# A nanobody interface on the nucleoid-associated protein AEYBE204_06485

The binder covers a largely helical surface of AEYBE204_06485, a nucleoid-associated protein from Pseudomonadota. Here a short glycine–alanine loop adjoins aliphatic side chains, several carboxylates and a pair of lysines.

Target sequence: MDLNALMKQAQAVQQKFAEAQEKMNEVTVTGEAGAGLVSVELKGAGVLVKMHIDPSLLTPDEGEVLIDLIVAAHADARKKLDEASSKLMKEAAGPLGNMPNLPKLF

Starting nanobody (VHH): EVQLVESGGRLVRTGGSLRLSCAASGSTSGIYAMGWFRQAPGKEREVVALIITSTGRTWHADFVKGRFTISRDNAKNTVYLQMNSLKPEDTAVYYCAAEDLEYTKTYWGQGTQVTVSS

Predicted structure:
């Protein structure tokens, strides 16, 4: 394999991953829990940018359930964000992402 | 993947009691919460009560507090709604629901009719 061709291929892949990271920074997802009683919005690497809490949970007696639903809504959003990240990284890998035995190439 | 089957809805008189059941089957490992919803004719579906499967903690909507109680039998994968002091305003189709984080999905039963006569 030509060393110059290998280096050029590696540089192209690095640029594709940099582009995917820039796209990922603009992704937002919404996670929900308790039939929408709680929702959270995450952006990019996981920055919490918005939250909705149903007023019925804003009483002294509901604090523990509120916490349970916040945790669940965040888990839902985190999973959606991870799925979006995996999709963008797979697209950035192009033909290399579809090759069997790819890990040994790099 | 998850099926929910409600039962127990029927006609009862004002002041009466009724117990609804919802059996969950299939791939239930990802379910973190189960609950009851209701929909009266001409109204939007509204959440009645929820139970967190891992902690057993419950939440009840204000319009049913003190009258309805959600509970769960972990061994049978079944949730219940005990409905006491029933009013004509409680007349609705009652739906069981389960929220799943593994598949990012809410499962719904087909509903059971509760009718409260004066």
């Amino acid at each position: 394999m030509d060393l110059n061709a290998l280096m050029k291929q590696a540089q192209a892949v690095q640029q594709k991953f940099a582009e995917a990271q820039e796209k990922m920074n603009e992704v937002t997802v919404t996670g929900e829990a308790g039939a929408g009683l709680v929702s959270v919005e995450l952006k990019g690497a996981g920055v919490l940018v918005k939250m909705h809490i149903d007023p019925s949970l804003l009483t002294p007696d509901e604090g523990e359930v509120l916490i349970d639903l916040i945790v669940a809504a965040h888990a839902d959003a985190r999973k959606k964000l991870d799925e979006a990240s995996s999709k963008l990284m797979k697209e950035a890998a192009g033909p290399l992402g579809n090759m069997p035995n790819l890990p040994k190439l790099f | 993947e998850v099926q929910l089957v409600e039962s127990g809805g029927r006609l009862v008189r004002t002041g009466g009691s009724l117990r609804l059941s919802c059996a969950a089957s299939g791939s239930t490992s990802g379910i973190y919460a189960m609950g009851w919803f209701r929909q009266a004719p001409g109204k939007e579906r509204e959440v009645v009560a929820l139970i967190i499967t891992s902690t057993g903690r419950t939440w009840h909507a204000d319009f049913v507090k003190g009258r309805f109680t959600i509970s769960r039998d972990n061994a049978k994968n079944t949730v219940y709604l005990q409905m006491n002091s029933l009013k004509p305003e409680d007349t609705a189709v009652y739906y069981c629901a389960a929220e799943d984080l593994e598949y990012t999905k809410t499962y719904w039963g087909q509903g059971t009719q509760v009718t409260v006569s004066s």

Every structure and binding outcome described here is computed rather than measured. Each round applies swaps to the template, the best design so far. Numbering is sequential along each chain, not by an antibody scheme, and residues are the binder's unless assigned to the target.

## CDR2 and CDR3 against the loop and charged helices

Round 1 makes T55→A + E99→W. T55 in CDR2 hydrogen-bonds to target D68, and E99 in CDR3 to the backbone of target G34 and A35. Predicted binding is greatly reduced, and the nanobody cannot be placed reliably. Lost hydrogen bonds or a bulky indole against the loop could be responsible.

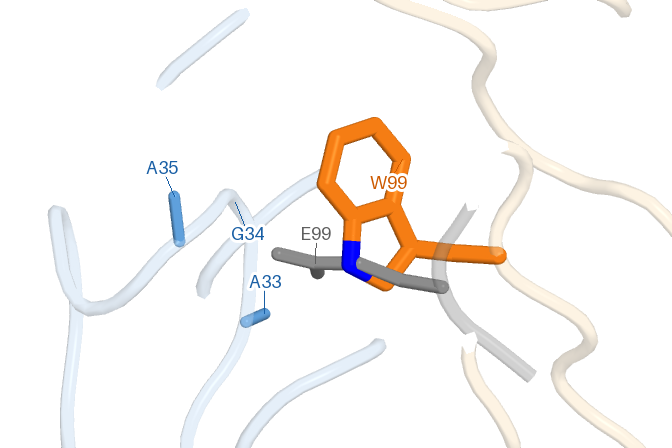
E99→W beside target A33, G34 and A35, with the old side chain gray, the new one orange and the target's residues blue. The close-ups each come from a single predicted structure, whose polar contacts are dashed; a bond that most other predictions lack is treated as absent in the text.

Round 2 tries E102→A + T104→A in CDR3. The E102 backbone hydrogen-bonds to target K79, while T104 grazes target D76, K79 and K80. Predicted binding is essentially unchanged, and the template stays. The backbone bond survives and A104 rests against target K79, perhaps offsetting lost packing between L101 and target D76.

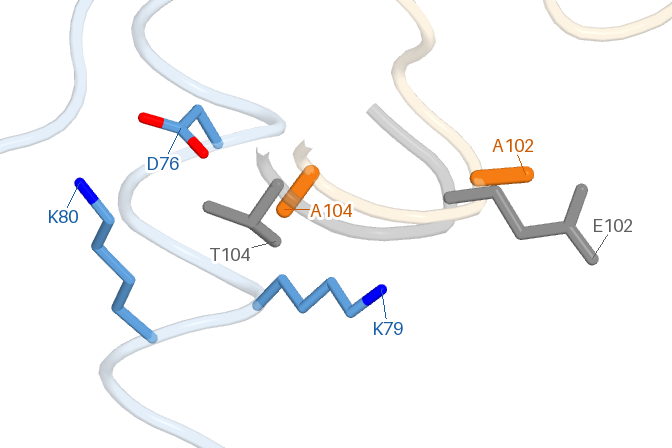
E102→A + T104→A near target D76, K79 and K80.

Round 3 introduces I52→V + S54→D in CDR2, where I52 lies against target D68 and S54 has no stable contact. Computed binding goes up, and both swaps are kept. V52 still meets target D68, D54 remains free, and T55 and R57 gain packing against target D68 and V65, respectively. The smaller valine may let CDR2 settle closer, although the swaps are not separated.

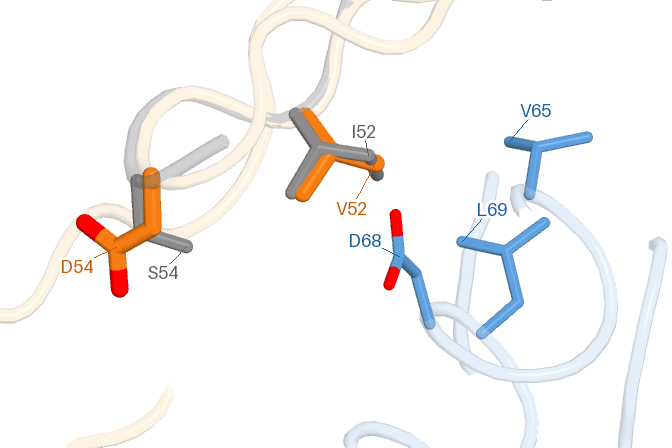
I52→V + S54→D with target V65, D68 and L69.

Round 4 pairs T58→L + E102→Y. T58 in CDR2 brushes target E62 and V65, and E102 now only skims target K79. The variant is a poorer predicted binder. L58 remains peripheral and Y102 makes a backbone hydrogen bond to target K79, so the contacts do not explain the decline.

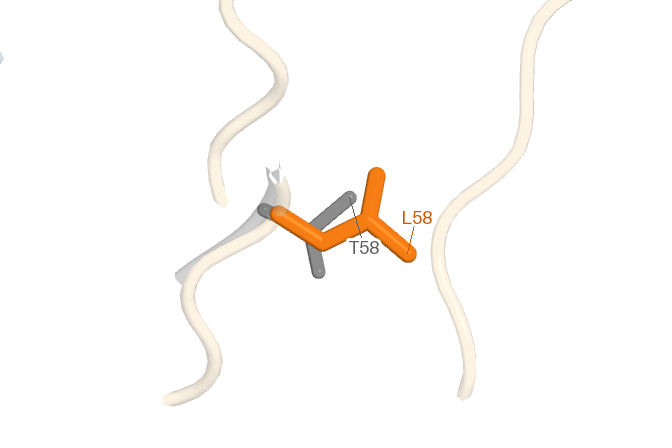
T58→L, with no target residue near enough to draw.

In round 5, R57→K + E102→D preserves both charges. R57 in CDR2 lies along target E64, V65 and D68, forming salt bridges with both acids, while E102 lightly touches target K79. Computed binding goes down sharply, leaving no dependable pose. Lysine may be unable to span two carboxylates as arginine's broad guanidinium does, though D102 could contribute.

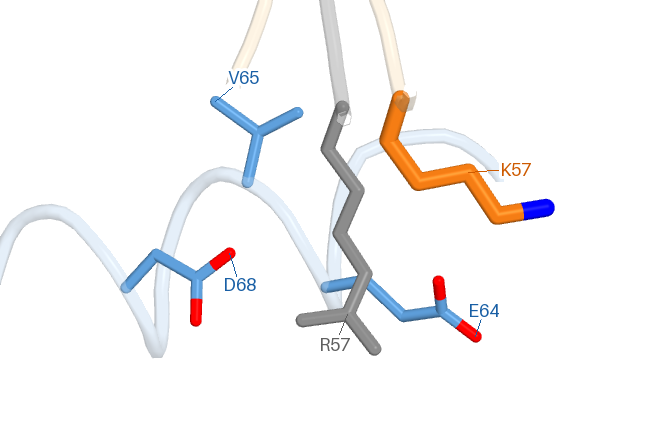
R57→K beside target E64, V65 and D68.

Round 6 tests L50→S + L101→H. L50 in CDR2 covers target G34, and L101 in CDR3 sits against target A72, A75 and D76. The pair is predicted to be strongly deleterious. The binder's placement becomes uncertain, plausibly because polar side chains cover glycine and alanine surfaces less well than leucines do.

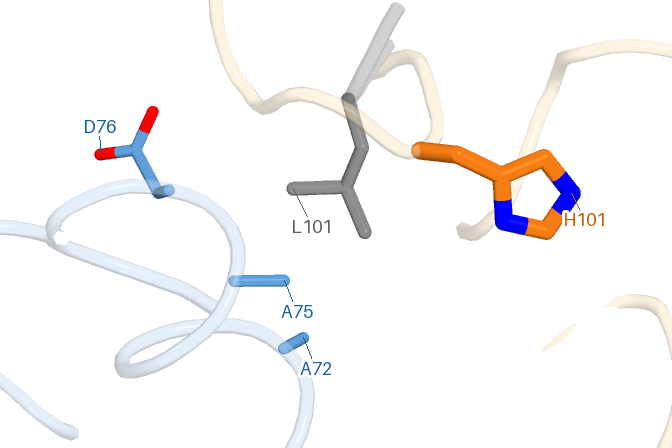
L101→H overlaid on the template's pose, with target A72, A75 and D76.

Round 7 combines V52→I + E102→A, at residues that pack against target D68 and graze target K79, respectively. Predicted binding is reduced. I52 retains its contact and the A102 backbone bonds to target K79, but T55 loses its packing against target D68. This mirrors round 3 and suggests that valine fits better, without excluding an effect of A102.

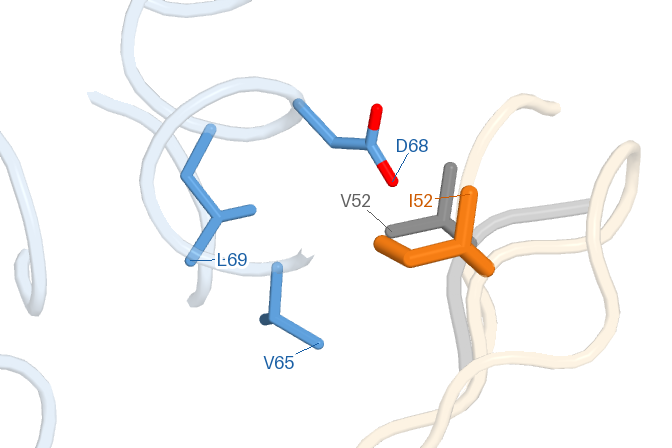
V52→I with target V65, D68 and L69.

Round 8 applies R57→K + E99→Y, replacing the salt-bridge partner of target E64 and D68 and the hydrogen-bond partner of target G34 and A35. The result is a far poorer predicted binder, with no trustworthy pose. As in round 1, an aromatic ring may suit the loop badly, but the lysine confounds that reading.

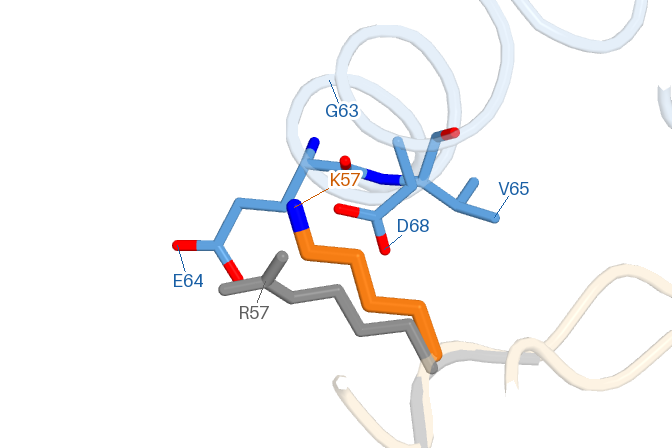
R57→K overlaid on the template's pose, near target E64, V65 and D68.

## CDR1, CDR2 and the aliphatic surface

Round 9 makes Y32→S + A33→V in CDR1. Y32 contacts target A33 and A72 and hydrogen-bonds to the target G34 backbone, whereas the binder's A33 has no steady partner. Predicted binding is improved, and this becomes the template. S32 only brushes target A72, and V33 target G34 and L69, but L50 gains packing against target L37, and E99 against target A33. Removing the ring may allow these neighbours a closer approach, or valine may support them.

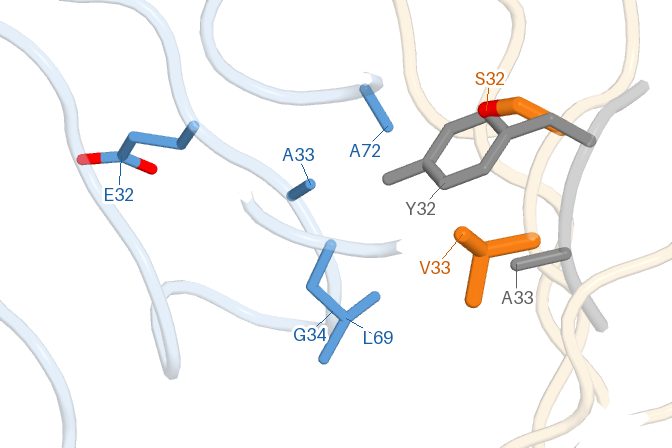
Y32→S + A33→V with target E32, A33, G34, L69 and A72.

Round 10 tries R57→M + W59→Y in CDR2. R57 bridges target E64 and D68, while W59 lies against target L37, S56 and L57 and hydrogen-bonds to that serine. Computed binding goes down steeply, and no pose is convincing. Methionine cannot form salt bridges and tyrosine offers a smaller ring, either of which might account for the loss.

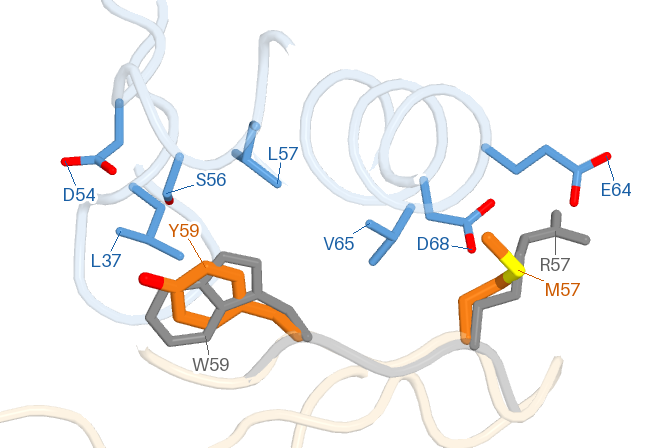
R57→M + W59→Y overlaid on the template's pose, with target L37, S56, L57, E64 and D68.

Round 11 introduces V33→L + W59→R. V33 skims target G34 and L69, and W59 covers the patch around target L37 and L57. Predicted binding is severely reduced, without a reliable placement. A flexible, charged arginine is probably a poor substitute for an indole against leucines, although L33 may add to the cost.

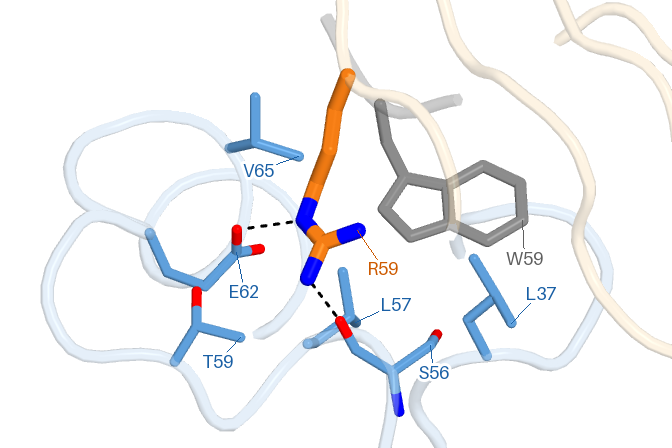
W59→R among target L37, S56, L57, E62 and V65.

Round 12 applies R57→K + E102→D to the current template, where R57 still pairs with target E64 and D68 and the E102 backbone bonds to target K79. The combination is again predicted to be highly deleterious. The complex is poorly defined, suggesting that charge alone cannot replace the reach and shape of at least one of these residues.

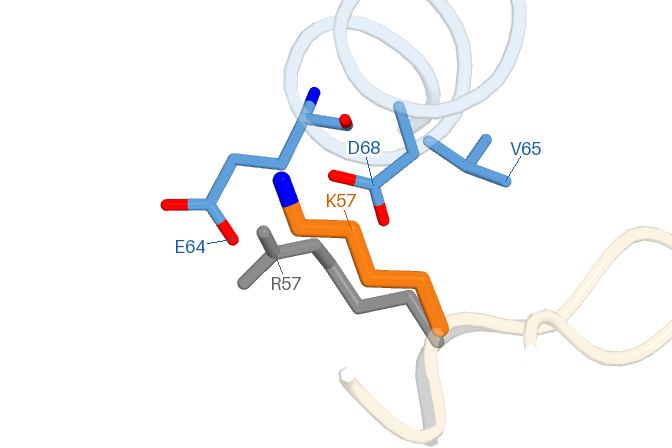
R57→K superposed on the template's pose, beside target E64, V65 and D68.

## From the rim of the interface to its centre

Round 13 tests G30→S + Y103→D, in CDR1 and CDR3, where neither residue has a lasting target contact. The variant is a better predicted binder and is carried forward. Neither new residue engages the target, E99 loses packing against target G34, and E102 trades its backbone bond to target K79 for a salt bridge. These contacts do not clearly explain the gain.

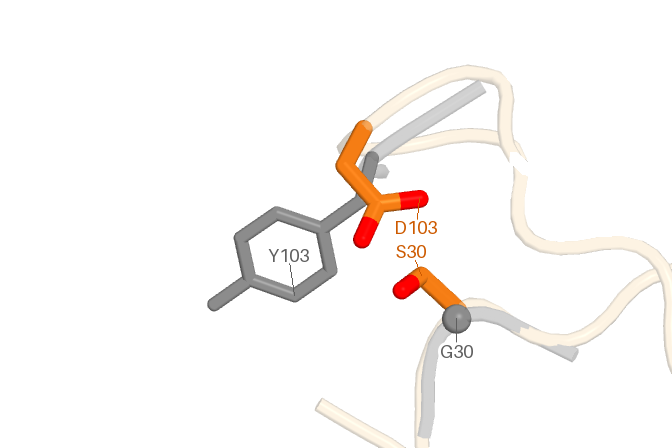
G30→S + Y103→D, with no target residue close enough to show.

Round 14 makes E102→A + T104→V. E102 holds that salt bridge, and T104 now rests against target D76, K79 and K80. Computed binding goes down. A102 scarcely reaches target K79, and V104 keeps the lysines but loses target D76. This charged patch may prefer polar partners once they are engaged, which would also fit the neutral result of round 2.

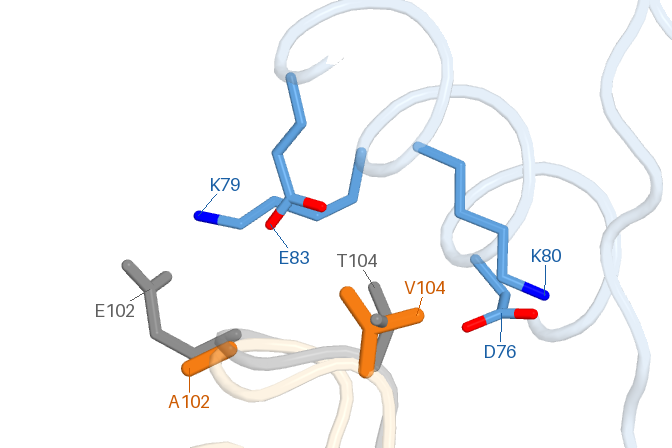
E102→A + T104→V near target D76, K79, K80 and E83.

Round 15 pairs V33→L + T58→S. Both old residues make glancing contacts, V33 with target G34 and L69, and T58 with target E62 and V65. Predicted binding is reduced. S58 stays peripheral, and L33 packs against target L69 while framework V47 loses target A35. The longer leucine may prop the framework away from the loop, though the serine cannot be discounted.

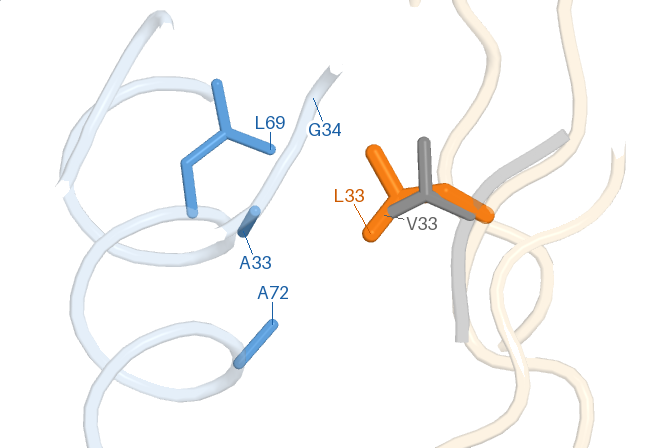
V33→L with target A33, G34, L69 and A72.

Round 16 applies V52→S + W59→T, where V52 meets target D68 and W59 covers target L37, S56 and L57. This yields a much poorer predicted binder, and the pose shifts. S52 hydrogen-bonds to target D68, but T59 makes only fleeting contacts. V33 gains target D68 and L69, and framework F37 gains target L37, while V47 and L50 lose their packing. Threonine is probably too small to replace the indole, although S52 could also drive the rearrangement.

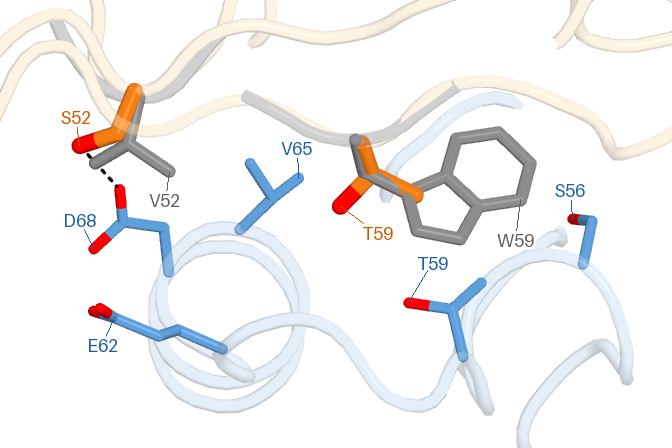
V52→S + W59→T with the template overlaid on the variant's pose, near target S56, T59, E62, V65 and D68.

## The interface as a whole

The best design is the round 13 template, a far better predicted binder than the start, with a confidently modelled interface. It carries G30→S + Y32→S + A33→V + I52→V + S54→D + Y103→D.

Final sequence: EVQLVESGGRLVRTGGSLRLSCAASGSTSSISVMGWFRQAPGKEREVVALIVTDTGRTWHADFVKGRFTISRDNAKNTVYLQMNSLKPEDTAVYYCAAEDLEDTKTYWGQGTQVTVSS

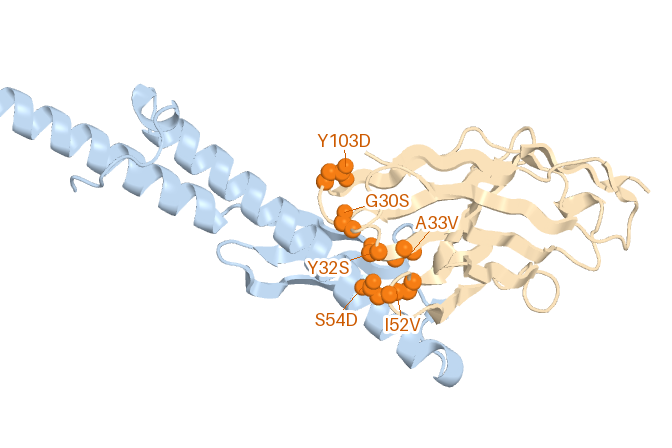
The final complex, with the target pale blue, the binder pale orange and side chains that differ from the start as orange spheres.

Because swaps come in pairs, preferences at single positions remain inferences. The predictions favor arginine at 57 to bridge target E64 and D68, tryptophan at 59 over target L37 and L57, and glutamate at 99 against the backbone of the target loop. Leucines at 50 and 101 supply nonpolar cover, and T55 hydrogen-bonds to target D68. The framework, never varied, adds F37 and V47 against target A35 and a salt bridge from K65 to target E62.

Around this core, the predictions favor compact residues, with serine at 32 and valines at 33 and 52, and polar E102 and T104 beside the target's lysines. They disfavor designs that replace R57, even with lysine, give up W59, put an aromatic ring at 99, make both leucines polar, or enlarge either of those CDR valines.